Designing a minibinder against Salvator merianae interleukin-1

The target is interleukin-1 from Salvator merianae.

Target sequence: MESHKEIVDEKLEHLFKHFHEPAGREELLHEPWLYQIWDINQKFLFLKNDVLIAEPLNSNTGDLITLVPNRCIKQTNEKIFPIFMGSQDETQTLCCEDSGSGQPNLKFVKEHIMSLYKECQECKKFTFYAKSEGSKETCSFESAEFPGWFLSTSSESSKPVGLSHQGGADITLFYFEEKKQL

Starting binder sequence: SKSEELIELLIELFKKMAELVKEGKDEKYFKSLRRRFFRILVFLDDKEFSEFLEQLKKEPPKEDMKILYDVLKEYATGRTEEFVEWLEEVIKSQ

Structure prediction before any mutation:
């Protein structure tokens, strides 16, 4: 599959520039940047019954995910981008939380992603560190709340997206591409 | 003023969403309007939100409020839940 020539760093820099430019209330009227996301085995993210599932693209394109900068976490490395990840309608945000089993859980919670942006709190349980990894075109998303745990997909199709350590059986590297709504 | 423009836009979006639901048309367009409507509600301060509610209430209460309550209450949270709760109270008072 041909990928867009734009590299991860440029995509993330462009996203952050959009949100960091001085603008009054005009940002309220712009659509947030929406992304199609898929893993290096070509499994696309779909939202089914409030659960993210990774499966090969069939007749549908994958569901769109909202990415929004977390401006309140100090960015000490300009190649590591703290972000929130949310549903296309912005009403739910991906959250990393303790499961009580020693392995964190990933789930959408009923929290408006732009409320997180506006309140400007660290909100580590909602934060992922996005960075180029594996190649210039692939990105990893590390939980800020649980260092060492990354957004991941199973090697098997149609399984829930979760959190995993790198280097195991689960896939932690992704492509993403901006999609405009019209 | 910018606040007045936002409130006018919210009222316009509310009316257009109600129109789309009554016509049974264009689910994709409705979802786009709902997304924009909710985002603006989230960014209003308390004074602007109260002013919006006062302005919206001046429109005659109609089936539009009942219709939109039913389709907006799913996944409403924070400020958007406050709005949906206000809709419910207006509906019950009539």
């Amino acid at each position: 599959m041909e990928s867009h020539k734009e590299i991860v760093d440029e995509k993330l820099e462009h996203l952050f520039k959009h949100f960091h430019e001085p603008a009054g209330r005009e940002e309220l009227l712009h659509e947030p940047w929406l992304y199609q996301i898929w893993d290096i085995n070509q499994k696309f993210l779909f939202l089914k019954n409030d659960v993210l599932i990774a499966e090969p693209l069939n007749s549908n394109t994958g569901d769109l995910i909202t990415l929004v900068p977390n401006r309140c976490i100090k960015q000490t490395n300009e190649k590591i981008f703290p972000i929130f990840m949310g549903s296309q309608d912005e009403t739910q945000t991906l959250c990393c939380e303790d499961s009580g089993s020693g392995q964190p859980n990933l789930k959408f919670v009923k929290e408006h992603i732009m409320s997180l942006y506006k309140e400007c709190q660290e909100c580590k349980k909602f934060t992922f560190y996005a960075k180029s990894e594996g190649s210039k075109e692939t990105c990893s998303f590390e939980s800020a709340e649980f260092p060492g745990w990354f957004l991941s997909t199973s090697s098997e199709s149609s399984k829930p997206v979760g959190l995993s350590h790198q280097g195991g059986a689960d896939i932690t590297l992704f492509y993403f591409e901006e999609k405009k709504q019209l | 003023s910018k606040s007045e423009e936002l409130i006018e836009l919210l009222i316009e979006l509310f009316k257009k969403m109600a129109e789309l639901v009554k016509e049974g048309k264009d689910e994709k367009y409705f979802k786009s309007l709902r997304r924009r409507f909710f985002r603006i509600l989230v960014f209003l301060d308390d004074k602007e939100f109260s002013e919006f509610l006062e302005q919206l209430k001046k429109e005659p209460p109609k089936e539009d409020m009942k219709i939109l309550y039913d389709v907006l209450k799913e996944y409403a949270t924070g400020r958007t839940e406050e709005f949906v709760e206000w809709l419910e109270e207006v509906i019950k008072s009539q």

All structures and changes in binding described here are computed predictions, not measurements.

Step 1 combines V42I and F43M, and is predicted to be roughly neutral. Ile42 keeps valine's contacts with the target's His112, Ser115 and Lys118, and Met43 still lies against the target's Leu28 and Lys118, though both lose Met114. This patch seems to tolerate some exchange of hydrophobic side chains. The starting design remains the incumbent, the best so far.

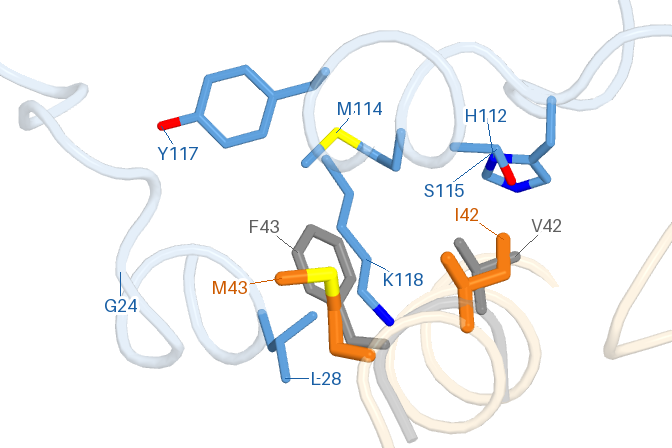
V42I and F43M near the target's Leu28, His112, Met114 and Lys118, with old side chains gray, new ones orange and target residues blue. Dashes in these pictures mark polar contacts in a single prediction; the description keeps to bonds found in a majority of the models.

Step 2 pairs R39Y with V42I, and predicted affinity is far lower. In the incumbent, Arg39 of helix 2 rests on the target's Leu28, hydrogen bonds to the His30 backbone and forms a salt bridge with Glu90. The variant has no reliable pose. Since V42I was tolerated in step 1, the lost positive charge is the likelier cause.

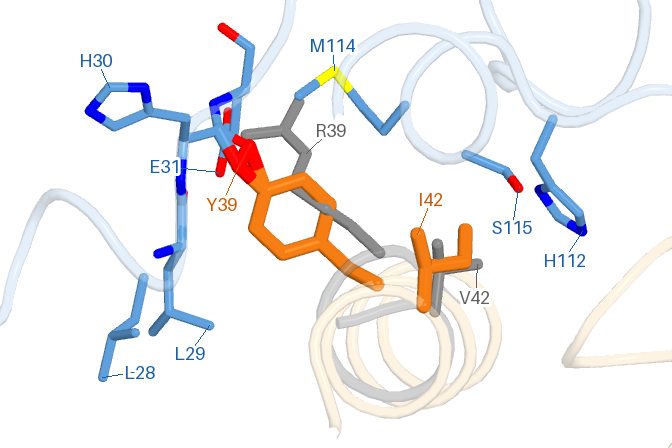
R39Y and V42I beside the target's Leu28, His30, His112 and Met114.

Step 3, R39I with E48L, is predicted to weaken binding greatly. Two salt bridges are given up, from Arg39 to the target's Glu90 and from Glu48, in helix 3, to the target's Arg25. Hydrocarbon side chains can replace neither, which may explain why the binder cannot be placed with confidence.

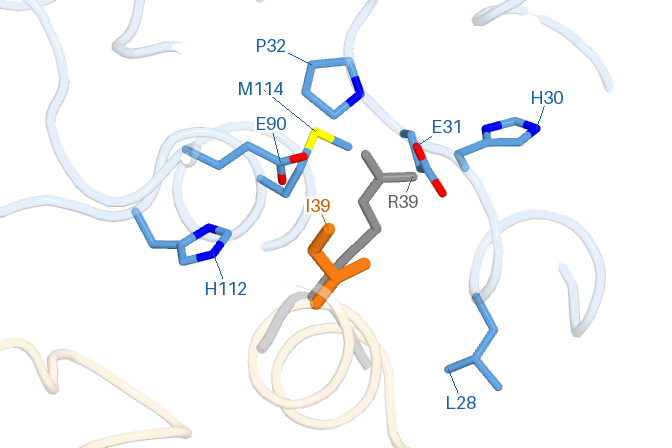
R39I among the target's Leu28, His30, Glu31 and Glu90.

Step 4 makes R35T and V42I, and predicted affinity is higher. Arg35 formed salt bridges with the target's Glu31 and Glu90; the shorter Thr35 hydrogen bonds to the backbone of Asp89 and nestles against Asp89 and Glu90. Ile42 behaves as in step 1. The binder's Phe38 and Thr80 gain contacts with the target's His112, while Arg39 and Thr77 lose hydrogen bonds to the target backbone. Arg39 now pairs with both glutamates, so a second arginine may have been unnecessary, although neither change is tested alone. Both are carried into the new incumbent.

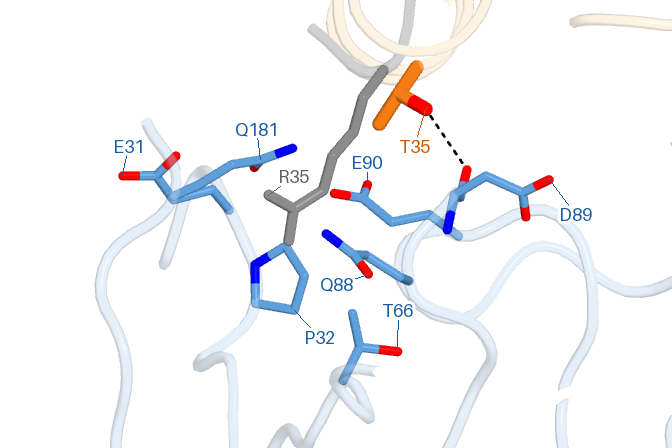
R35T next to the target's Glu31, Asp89 and Glu90.

In step 5, R36K and R39Y are predicted to be strongly deleterious. No dependable pose emerges. Arg36 had no consistent contact with the target, and lysine keeps its charge, so suspicion falls on the loss of Arg39's salt bridges to the target's Glu31 and Glu90.

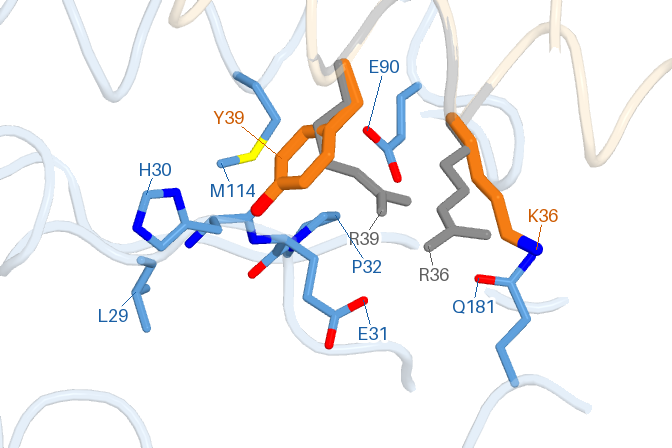
R36K and R39Y overlaid on the incumbent's pose, near the target's Glu31 and Glu90.

Step 6 introduces R34P and R39K, and predicted affinity falls steeply. The binder's position becomes uncertain. Proline removes Arg34's salt bridge to the target's Asp89 and may distort helix 2. Lysine keeps the charge at 39 but has less reach and fewer hydrogen bond donors. Whether it could serve on its own remains open.

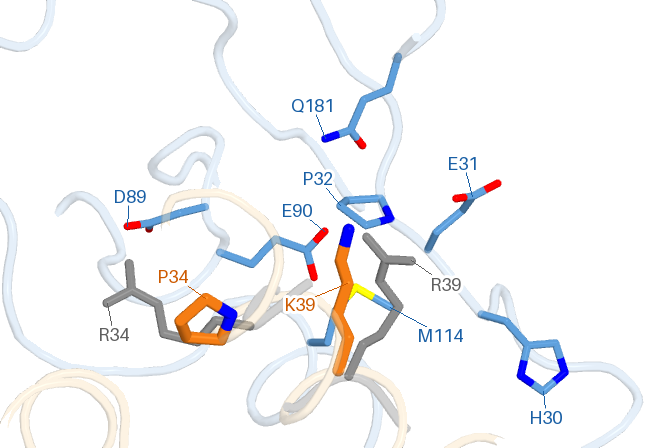
R34P and R39K superimposed on the incumbent's pose, by the target's Glu31, Asp89 and Glu90.

Step 7, F38A with I42V, is predicted to weaken binding substantially. The Phe38 ring lay against the target's Thr91 and His112, whereas alanine only grazes His112. Val42 regains its original contact with the target's Met114, but the binder's Arg34 and Thr35 lose their bonds to Asp89. Valine was workable in the starting design, so the missing ring probably matters more.

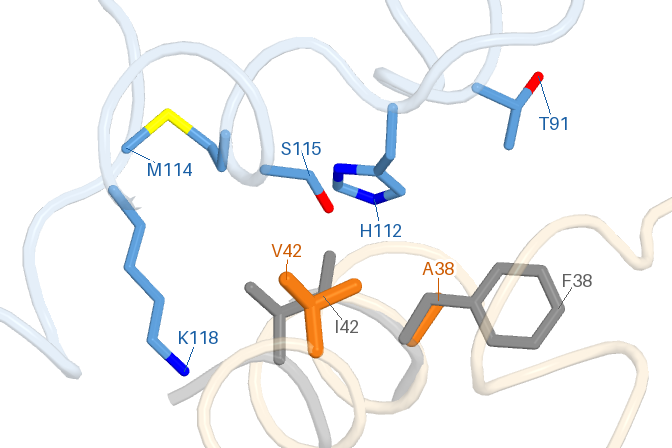
F38A and I42V facing the target's Thr91, His112, Met114 and Ser115.

With E48Q and A76S in step 8, predicted affinity is much lower. Uncharged Gln48 loses the salt bridge to the target's Arg25. In a binder loop, Ser76 gains a hydrogen bond to the target's Glu111, where alanine only brushed Lys110 and His112. The pose shifts, and the binder's Thr35 no longer sits against Asp89 and Glu90. The new bond apparently cannot offset these losses.

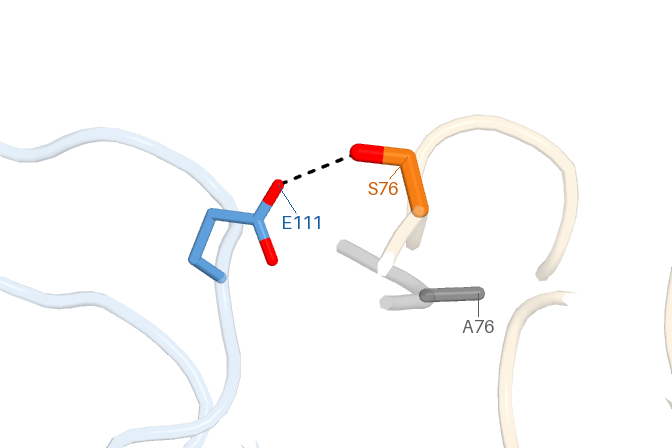
A76S beside the target's Glu111, with the old binder laid onto the new pose.

Step 9 tries F38L and E48K, a pair predicted to be highly deleterious. Leu38 still touches the target's His112 but no longer reaches Thr91. Lys48 makes no lasting contact, and its positive charge is a poor partner for the target's Arg25. Either loss could be responsible.

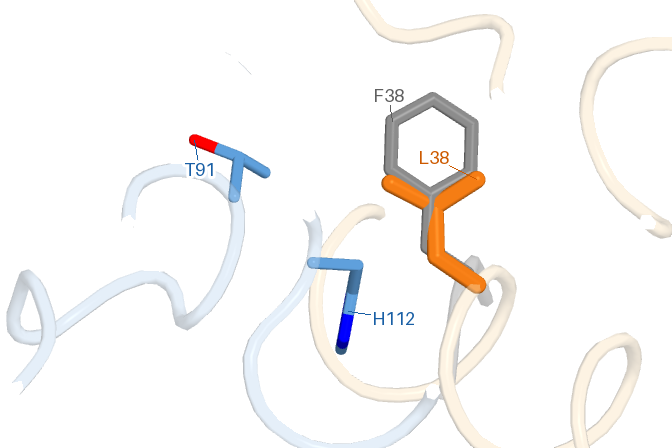
F38L with the target's Thr91 and His112.

Step 10 combines T77V and T80E, and predicted affinity drops sharply. Thr77, in a loop, lay against the target's Lys110, and Thr80, in helix 5, hydrogen bonded to His112. The variant lacks a trustworthy pose. Valine removes a hydroxyl and glutamate adds length and charge, so this region may prefer small, neutral polar residues.

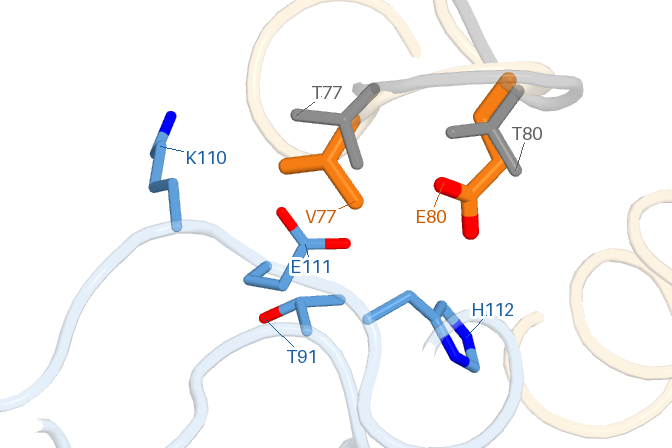
T77V and T80E near the target's Lys110, Glu111 and His112.

In step 11, F38L and I42K are predicted to weaken binding severely. The binder adopts a different pose in which neither residue keeps a stable contact. Phe38 and Ile42 had both rested on the target's His112. A smaller side chain at 38 and a positive charge near the target's Lys118 plausibly undo that packing.

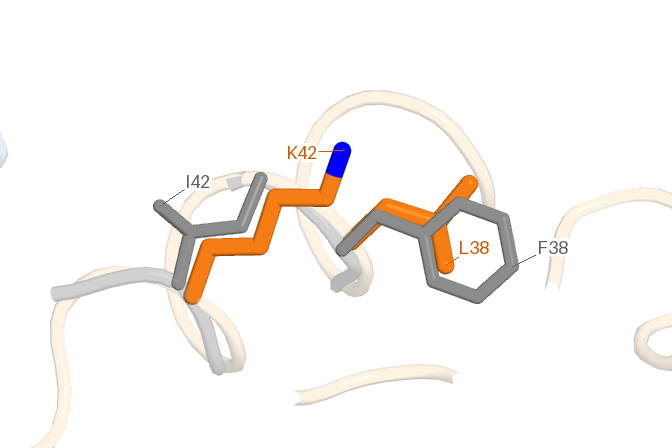
F38L and I42K, with the old binder laid onto the new pose and no target residue close enough to draw.

Step 12 pairs R39Y with T77S, and predicted affinity is far lower. Tyr39 hydrogen bonds to the target backbone at His30 and Glu31 and touches Met114, but both of arginine's salt bridges are gone. Ser77 only skims the target's Lys110, Glu111 and His112. As in steps 2 and 5, tyrosine seems a poor substitute for a positive charge beside these glutamates.

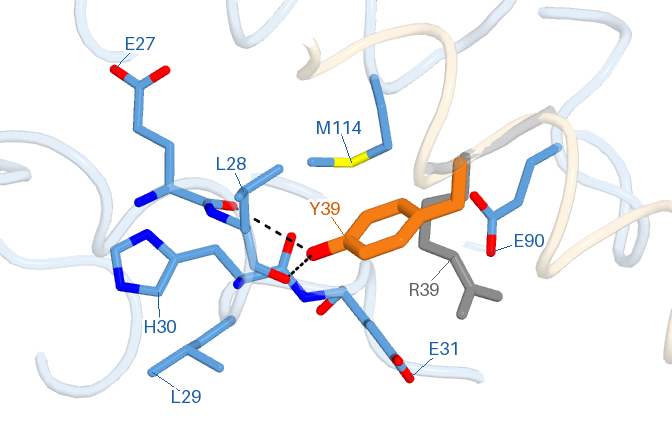
R39Y among the target's His30, Glu31, Glu90 and Met114.

Step 13, R39L with E48Q, is predicted to be strongly deleterious. As in step 3, the charges that paired with the target's Glu90 and Arg25 are both removed, and no convincing pose is found. Their separate contributions cannot be told apart.

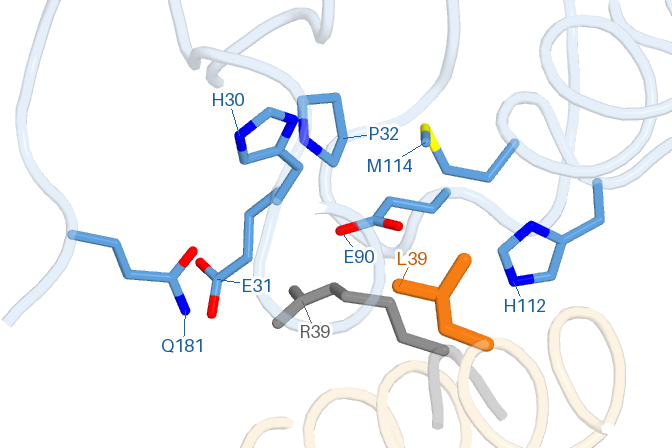
R39L near the target's His30, Glu31 and Glu90.

Step 14 makes L44K and A76L, and predicted affinity is much lower. Both loop residues made only glancing contacts, Leu44 with the target's Arg25 and Lys118, and Ala76 with Lys110 and His112. Those contacts do not explain why the pose becomes uncertain. Lys44 may be repelled by its basic neighbors, or Leu76 may crowd the loop.

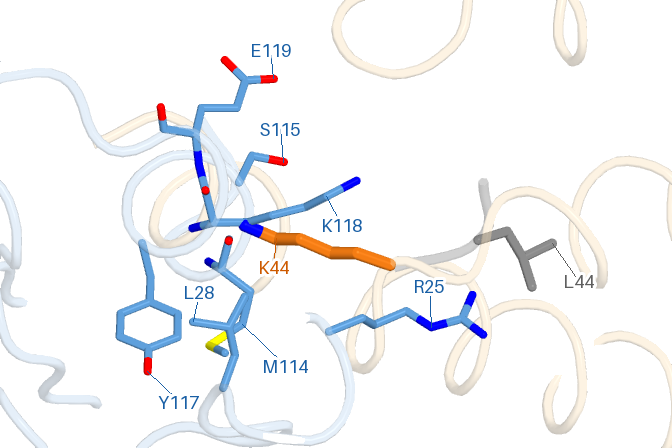
L44K overlaid on the incumbent's pose, near the target's Arg25, Leu28 and Lys118.

Step 15 introduces K2M and T77S, which together are predicted to strengthen binding. Lys2, in helix 1, had no regular contact, and Met2 only brushes the target's Arg25. Ser77 lies against the target's Lys110 as threonine did. The binder's Arg39 recovers its hydrogen bond to the His30 backbone, while a few other contacts lapse. Removing a positive charge near Arg25 may help, but the contacts offer no clear explanation, and neither change is isolated. Both are kept.

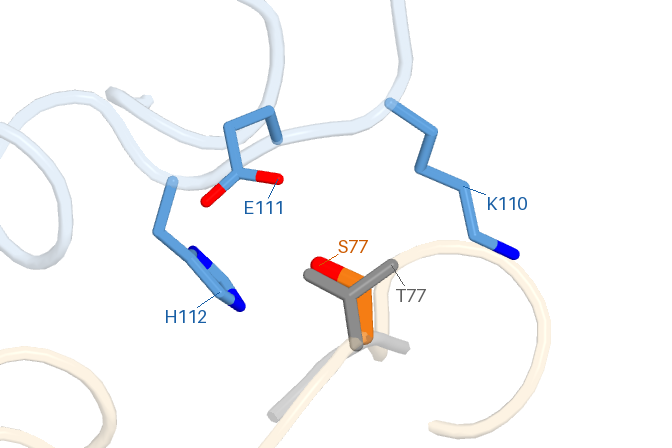
T77S beside the target's Lys110, Glu111 and His112.

This incumbent is the best design overall. It carries K2M, R35T, V42I and T77S, has a confidently modelled interface, and has far higher predicted affinity than the starting binder.

Final binder sequence: SMSEELIELLIELFKKMAELVKEGKDEKYFKSLRTRFFRILIFLDDKEFSEFLEQLKKEPPKEDMKILYDVLKEYASGRTEEFVEWLEEVIKSQ

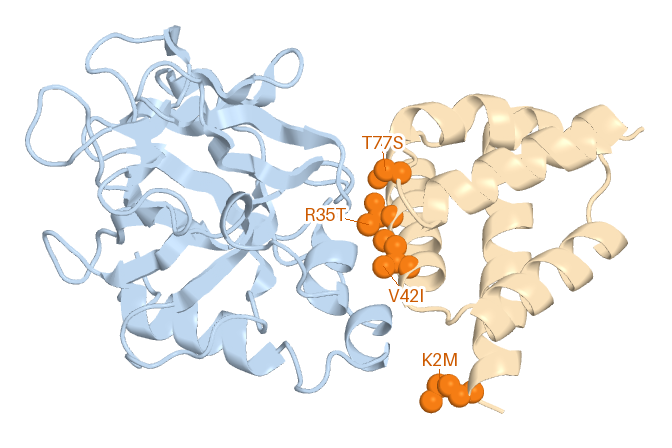
The final complex, with the target pale blue, the binder pale orange and side chains that differ from the start as orange spheres.

The predictions favor a binder that grips this target mainly through helix 2, with charge pairs around a packed center. They favor arginine at 39 for the target's Glu90, glutamate at 48 for Arg25, and arginine at 34 for Asp89, with a small polar threonine at 35. The center suits phenylalanine at 38 against the target's Thr91 and His112, a branched hydrophobic residue at 42 against His112 and Ser115, and a large hydrophobic one at 43 against Leu28 and Lys118. Near the target's Lys110 and His112, the predictions favor small residues: alanine at 76, serine or threonine at 77, and threonine at 80.

The changes to avoid, each inferred from paired substitutions, are replacing Arg39 or Glu48, shrinking Phe38, putting proline into helix 2, placing lysine at 42 or 44, and enlarging the side chain at 76 or 80.